A minibinder against lumazine synthase, mutation by mutation

We start with a 91-residue minibinder that lays its strands against the last helix and nearby loops of its target, 6,7-dimethyl-8-ribityllumazine synthase from Gammaproteobacteria. Every structure and binding outcome here is computed rather than measured.

The target sequence: MYSVTVGLVKATWHAEAVDAFAISCGSALKSANRQLQVNTYSVPGVVEIPLFTKKLIQSQTVDIVVVAGLIADHGVYRHDFVASTVMDATMKVQMETGVPIIYGILTPQEFMSEGRAEFFKEHFIKKGQEAARSVLTTLDNERLLAGLLKQTG

The starting design: DEKSYIARGKEFDKDGNARPVANFAAAAKIDEAKGTATIKQLAPSGKVVKITAKIVPDDDPNARDAIKVEAEVDSPDFGASRQELRLKPLD

Here is the predicted structure of the unmutated complex.
Amino acid sequence: MYSVTVGLVKATWHAEAVDAFAISCGSALKSANRQLQVNTYSVPGVVEIPLFTKKLIQSQTVDIVVVAGLIADHGVYRHDFVASTVMDATMKVQMETGVPIIYGILTPQEFMSEGRAEFFKEHFIKKGQEAARSVLTTLDNERLLAGLLKQTG
Amino acid sequence: DEKSYIARGKEFDKDGNARPVANFAAAAKIDEAKGTATIKQLAPSGKVVKITAKIVPDDDPNARDAIKVEAEVDSPDFGASRQELRLKPLD
């Protein structure tokens, strides 16, 4: 069991769906590993996630991050442009800091085209469980990497 | 007796300015009698770097199972710095 702190950074727009993801992820993590601590933080929208995540990591209070949000196809910018920009910025934070960031920012293309509210919420719950599994696998890989170091003189 | 950790922390320049150390996977052996830890990590060069650090008290109320260490590092791979690290166990 891992005694690490997960920072869960979520956007507040589309709160019903994003909260379903966050609650599902947190519950699955605690059920699988009761020593994990999950600290949750809110930002206005997905474009605020990369900078806040960088500052959160710099505070030395988290060991791994999950980001959660939903990019709607409304307003001035297309969702694919926003998604690409946020993903690129988040990847840069991950590479600069060495802190793994599990990406849970979704777009409406894959599930909103004909979705009902119930089907939509169930999708976010499932994605939250998948993110929790990704956290655990990532920690397992960190342990594997540490194990490789034990084999050197 | 080496164990697995995620390490994170800060390094300090000669003026005391702090910046984060990129997180890394580490293998470490704790010597409780000496109050030291011998830490191995993979440097950006691809070489394994071995550092001896002093175990220090941790006043962070959220430390839990972490082991706080201090080291002075002077190597071709990392340069000269003072580091404070927390080793978070993975076992």
């Amino acid at each position: 069991m891992y005694s690490v702190t997960v920072g869960l950074v979520k956007a507040t727009w589309h709160a019903e769906a994003v909260d379903a993801f966050a609650i599902s992820c947190g519950s699955a993590l605690k059920s699988a590993n009761r020593q994990l601590q999950v600290n949750t933080y809110s930002v206005p929208g997905v474009v605020e996630i990369p900078l806040f995540t960088k500052k959160l990591i710099q505070s030395q209070t988290v060991d791994i991050v999950v980001v959660a949000g939903l990019i709607a196809d409304h307003g001035v910018y297309r969702h694919d442009f926003v998604a690409s920009t946020v993903m690129d910025a988040t990847m840069k934070v991950q590479m600069e800091t060495g802190v793994p960031i599990i990406y849970g920012i979704l777009t409406p293309q894959e599930f909103m085209s004909e979705g009902r509210a119930e089907f939509f919420k169930e999708h976010f719950i499932k994605k939250g469980q998948e993110a929790a599994r990704s956290v655990l696998t990532t920690l397992d890989n960190e342990r594997l990497l540490a194990g490789l170091l034990k084999q050197t003189g | 007796d080496e164990k697995s950790y995620i390490a994170r922390g800060k390094e300090f320049d000669k003026d005391g300015n702090a910046r984060p150390v990129a997180n890394f996977a580490a293998a470490a052996k704790i010597d409780e009698a000496k109050g030291t830890a011998t830490i191995k990590q993979l440097a950006p060069s691809g070489k394994v770097v071995k550092i001896t650090a002093k175990i220090v008290p941790d006043d962070d109320p959220n430390a839990r199972d972490a082991i706080k260490v201090e080291a002075e590092v002077d190597s071709p791979d990392f340069g000269a710095s003072r580091q404070e690290l927390r080793l978070k166990p993975l076992d």

The binder's Ile6, Ala25, Ala27 and Leu90 lie along the target's helix from Glu142 to Lys150, and its Lys40 hydrogen-bonds to the backbone at that helix's end. Its Arg8 and Lys88 form salt bridges with the target's Asp63, while its Asn23 pairs backbone to backbone with the target's Thr97. This design is our current lead, and every mutation is made in the binder.

We begin with Ala25 to Arg and Lys88 to Arg, and the variant behaves in prediction as a severely compromised binder. It cannot be placed reliably on the target. Ala25, on a strand, rests against the target's Leu145 and Ala146, so a long, charged arginine may not fit, though the change at 88 could also contribute.

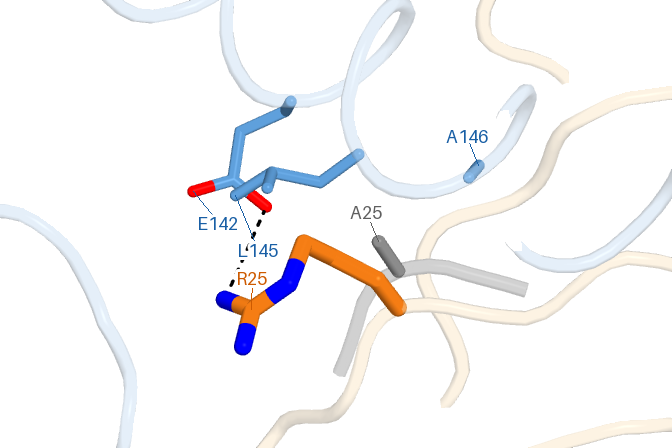
Ala25 to Arg beside the target's Glu142, Leu145 and Ala146, with the old side chain gray, the new one orange and target residues blue. Dashes in these pictures mark polar contacts in a single prediction; the description keeps to bonds found in a majority of the models.

Next come Pro20 to Ala, Ala27 to Glu and Leu42 to Ala, and what they do to predicted binding is weaken it sharply. Ala27 sits against the target's Leu149 and Lys150, and glutamate reaches Ala146 and Gly147 as well. But the binder's Glu2 and Ser4 lose their hydrogen bonds to Lys150. Crowding is plausible, although the two other mutations, both at marginal contacts, prevent a firm assignment.

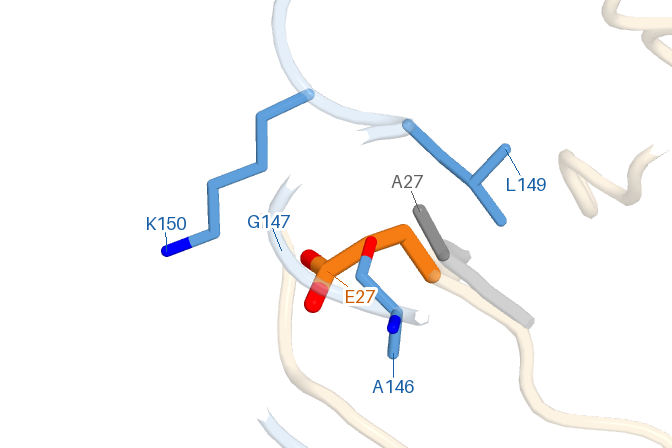
Ala27 to Glu with the target's Ala146, Gly147, Leu149 and Lys150.

Lys3 to Asp, Ala27 to Ile and Gln41 to Phe are together expected to weaken the complex greatly. No dependable arrangement emerges. Lys3 and Gln41 only graze the target, so branched isoleucine at the closer position 27 is a reasonable suspect, but an unproven one.

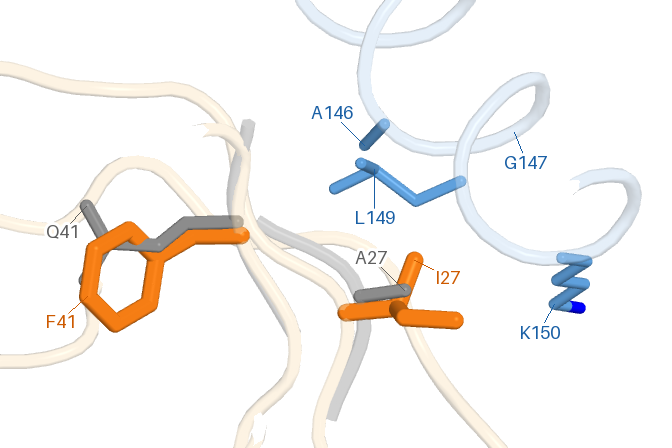
Ala27 to Ile and Gln41 to Phe near the target's Ala146, Gly147, Leu149 and Lys150.

With Glu2 to Asp, Ile6 to Met and Asn23 to Asp in place, predicted binding is far weaker than for the current lead. The binder's position becomes uncertain. Three separate contacts are altered at once: Glu2 with the target's Lys150, Ile6 with Glu142, and Asn23 with Thr97 through Val99.

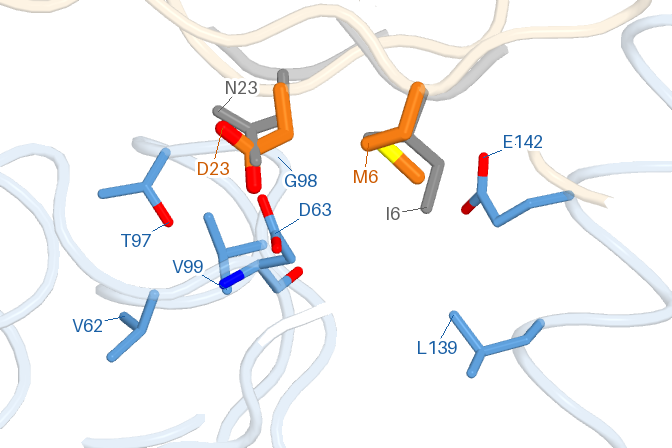
Asn23 to Asp and Ile6 to Met, laid onto the earlier design's pose, near the target's Asp63, Thr97, Val99 and Glu142.

Glu2 to Asp alone is worth a look, because it leaves predicted binding about where it is. The shorter acid still touches the target's Lys150 but loses the backbone hydrogen bond, and the binder's Lys40 loses its bond to Leu149. Those bonds seem dispensable here, which points to the other mutations, or the combination, in the previous design. We keep Glu2.

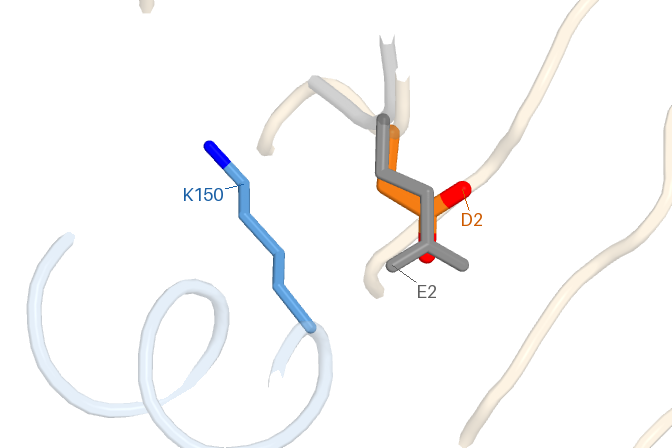
Glu2 to Asp beside the target's Lys150.

With Ile6 to Phe, Lys40 to Met and Asp65 to Met, modelled binding weakens markedly. Phenylalanine adds contact with the target's acidic Asp63. The methionines stay against the target, but cannot reproduce the hydrogen bonds from Lys40 to the Leu149 and Thr152 backbone, or from Asp65 to Ser3. Trading polar bonds for greasy contact may be the cost.

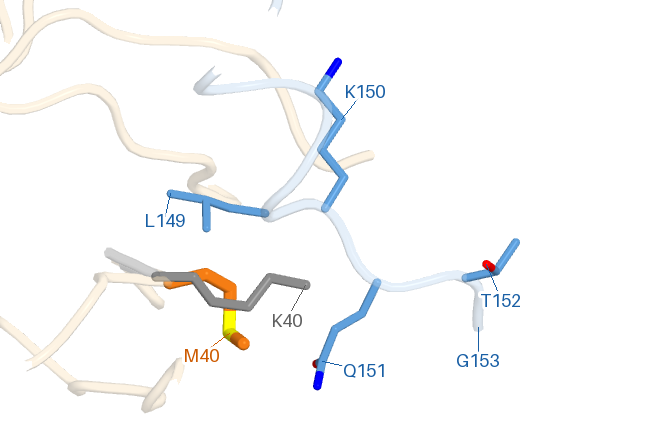
Lys40 to Met beside the target's Leu149 through Gly153.

The design with Ala27 to Met and Asp65 to Ser behaves computationally as a much poorer binder. It finds no convincing placement. Again a larger side chain faces the target's Leu149 and Lys150, but the loop residue that bonds to the target's Ser3 changes too, so either could matter.

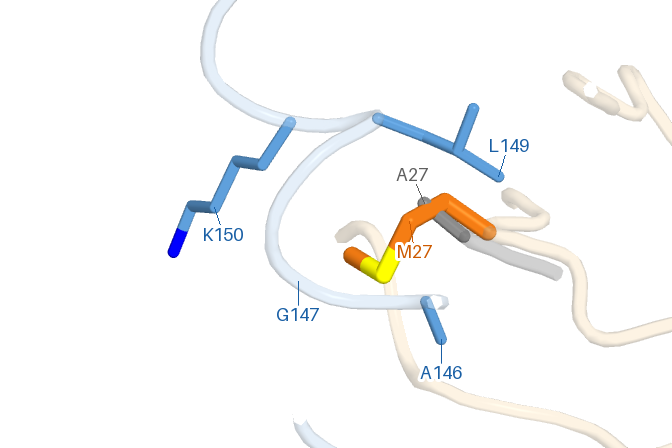
Ala27 to Met with the target's Ala146, Gly147, Leu149 and Lys150.

What Leu90 to Tyr does to predicted binding is weaken it drastically. Leucine, near the binder's C-terminus, nestles among the target's Tyr2, Glu142 and Arg143, and with tyrosine the docking becomes unreliable. Since this mutation stands alone, we can infer that the site suits leucine's compact, nonpolar shape better than a large, rigid ring.

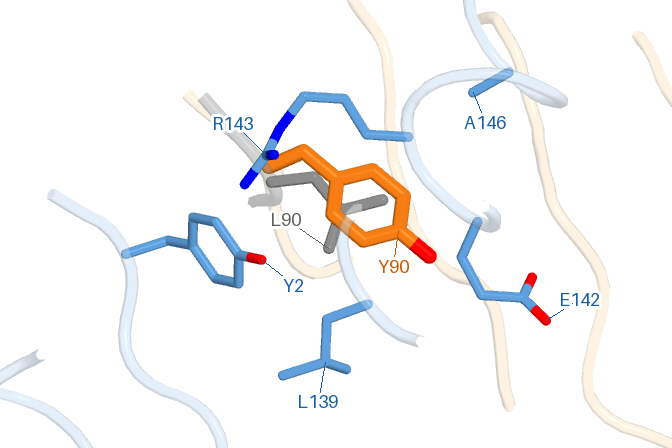
Leu90 to Tyr among the target's Tyr2, Leu139, Glu142, Arg143 and Ala146.

Now take Glu2 to Ser, Arg64 to Tyr and Asp91 to Asn, which are expected to leave the complex much weaker. There is no trustworthy structure to inspect. Tyrosine may be unable to replace Arg64's hydrogen bond to the target's Gln35 backbone, and the other mutations remove negative charges near its Lys150 and Arg143.

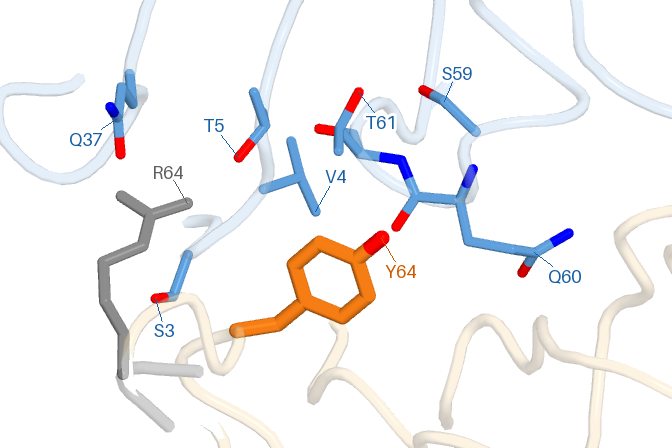
Arg64 to Tyr, laid onto the earlier design's pose, near the target's Ser3, Gln37 and Gln60.

With only Lys40 to Met in place, predicted binding is far below that of the current lead. Methionine touches the target's Leu149 and Gln151, but the bonds to the Leu149 and Thr152 backbone disappear, and the binder's Ile6, Asn23 and Val48 each lose a contact. Lysine's amino group probably secures the exposed carbonyls at the helix end. Its loss could be enough to explain the earlier design containing this mutation.

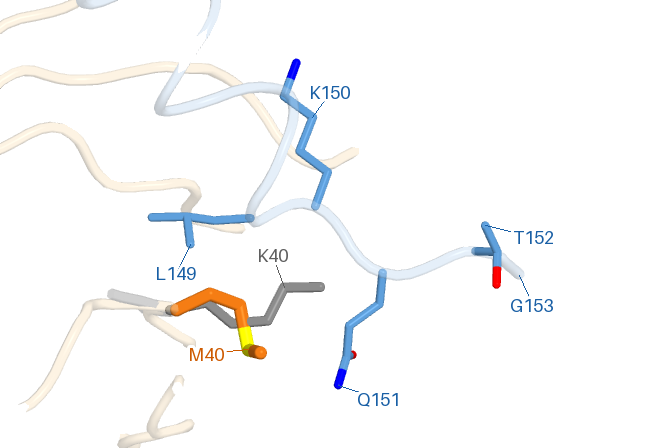
Lys40 to Met on its own, with the target's Leu149 through Gly153.

Ile6 to His deserves a look because it badly impairs predicted binding. Histidine hydrogen-bonds to the target's Glu142, where isoleucine simply leans against it, and new bonds appear elsewhere. Meanwhile the binder's Glu2 and Arg64 lose theirs to Lys150 and Gln35. Isoleucine's shape may matter more here than an added polar bond.

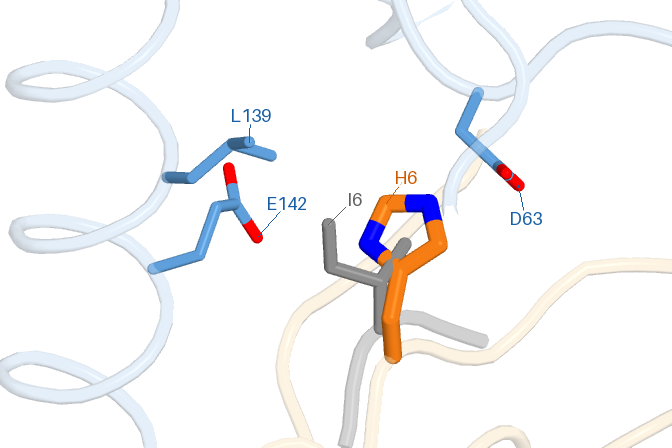
Ile6 to His near the target's Asp63, Leu139 and Glu142.

With Gln41 to Arg, predicted binding improves. Both side chains, on the strand that carries Lys40, merely brush the target's Leu149, so the contacts do not explain the gain. This design becomes the current lead.

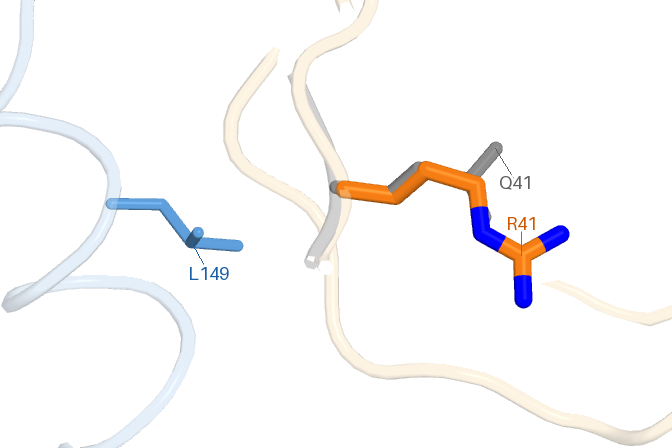
Gln41 to Arg near the target's Leu149.

Adding Lys3 to His and Ala26 to Ile gives a variant that behaves in the model as a heavily compromised binder. It has no settled position on the target. Lys3 lies at the edge of the target's Lys150, and Ala26 makes only glancing contact with Ala146 and Leu149. Such faint contacts say little about the loss, though extra bulk between Ala25 and Ala27 might distort that strand.

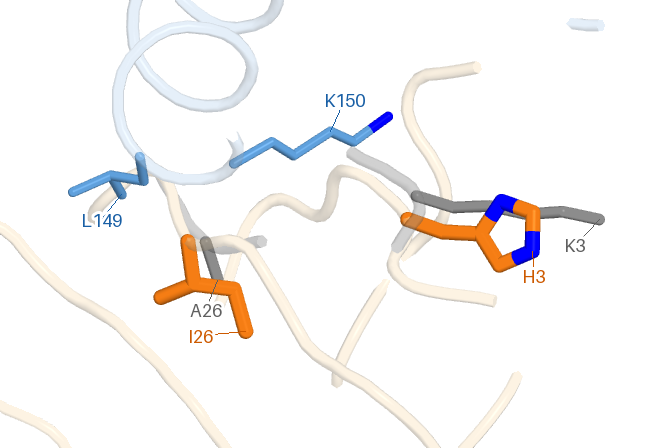
Ala26 to Ile and Lys3 to His near the target's Leu149 and Lys150.

What Leu42 to His, Lys50 to Arg and Lys88 to Ala do to predicted binding is strengthen it. Histidine settles against the target's Leu149, which leucine only skims. Arginine keeps lysine's bond to the target's Gly153 backbone and adds one to Thr152. Alanine gives up the Asp63 salt bridge, but the neighboring Pro89 now pairs backbones with the target's Ser3, perhaps because the smaller residue lets the strand approach. We cannot divide the credit, and all three join the current lead.

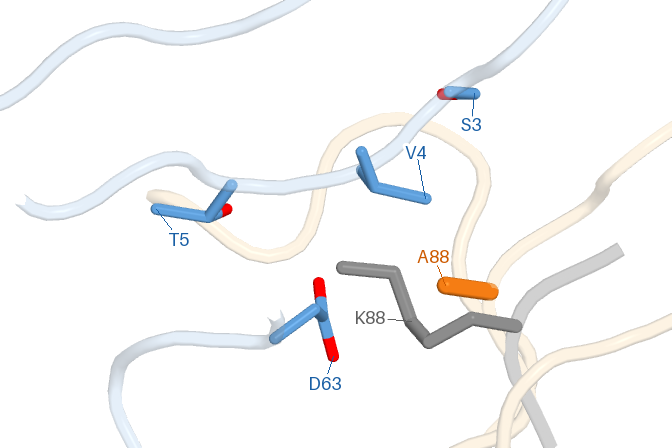
Arising from Lys88 to Ala, the new side chain is shown with the target's Ser3, Val4, Thr5 and Asp63.

Arg8 to Met is expected to weaken the complex severely. Arginine, on the first strand, bonds to the target's Gln60 backbone, lies against Gln60 and Thr61, and forms a salt bridge with Asp63. Methionine retains only a nonpolar contact with Gln60. The binder's Arg64 takes over the polar contacts, but abandons Gln35, and Pro89 loses its pairing with Ser3. This loop appears to need its positive partner delivered from position 8.

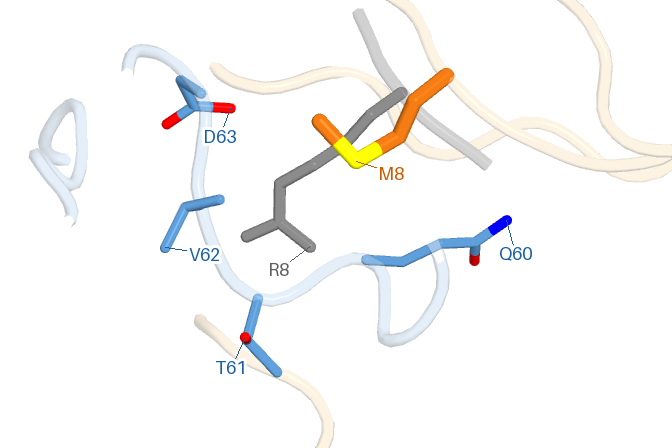
Arg8 to Met with the target's Gln60, Thr61, Val62 and Asp63.

With Val21 to Leu and Asn23 to Ser in place, predicted binding is stronger than for the current lead. Both sit in a binder loop. Leucine just reaches the target's Thr97, whereas valine has no consistent contact. Serine preserves asparagine's backbone pairing with Thr97 and its contact with Gly98 and Val99. Elsewhere, Arg8 gains a bond to the target's Val62 backbone, while Arg50 loses the one to Thr152. A subtle reseating may be responsible, and we carry both mutations forward.

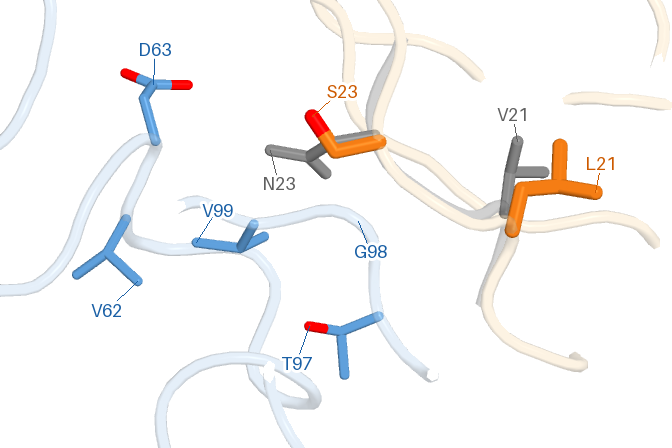
Asn23 to Ser and Val21 to Leu near the target's Val62, Asp63, Thr97, Gly98 and Val99.

Ile6 to Val with Leu90 to Lys is worth a look, because it greatly impairs predicted binding. The binder no longer docks with any certainty. Valine shortens a side chain that touches the target's Asp63 and Glu142, and lysine brings a positive charge to a site beside the target's Arg143. Either could be costly, and the current lead stays as it is.

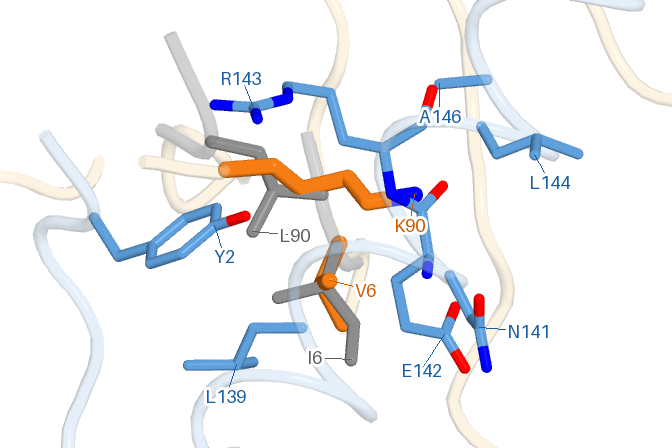
Leu90 to Lys and Ile6 to Val, laid onto the earlier design's pose, near the target's Tyr2, Leu139, Glu142 and Arg143.

The best design overall therefore carries Val21 to Leu, Asn23 to Ser, Gln41 to Arg, Leu42 to His, Lys50 to Arg and Lys88 to Ala. It is predicted to bind far better than the starting design, with a confidently modelled interface.

Its sequence: DEKSYIARGKEFDKDGNARPLASFAAAAKIDEAKGTATIKRHAPSGKVVRITAKIVPDDDPNARDAIKVEAEVDSPDFGASRQELRLAPLD

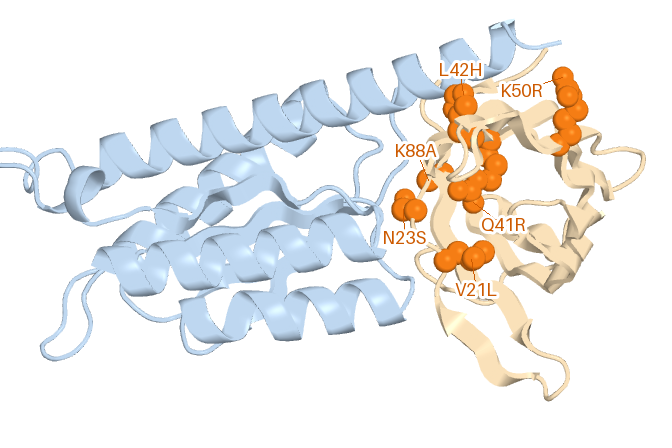
The whole final complex, with the target pale blue, the binder pale orange and side chains that differ from the start as orange spheres.

So what does this target want? The predictions favor two positively charged anchors on the binder: Arg8 at the target's Gln60 to Asp63 loop, and Lys40 at the end of its last helix. Along that helix they favor the close nonpolar fit of Ile6 and Leu90, and small residues at binder positions 25 through 27, although those three were only changed alongside others.

Around this core, the predictions favor backbone pairing from binder positions 23 and 89 to the target's Thr97 and Ser3, and arginine at 41. Leu21, Ser23, His42, Arg50 and Ala88 are supported only as parts of combinations. The predictions argue against replacing either anchor with methionine, putting rings at 6 or 90, and, more tentatively, adding bulk to the alanine strand that faces the helix.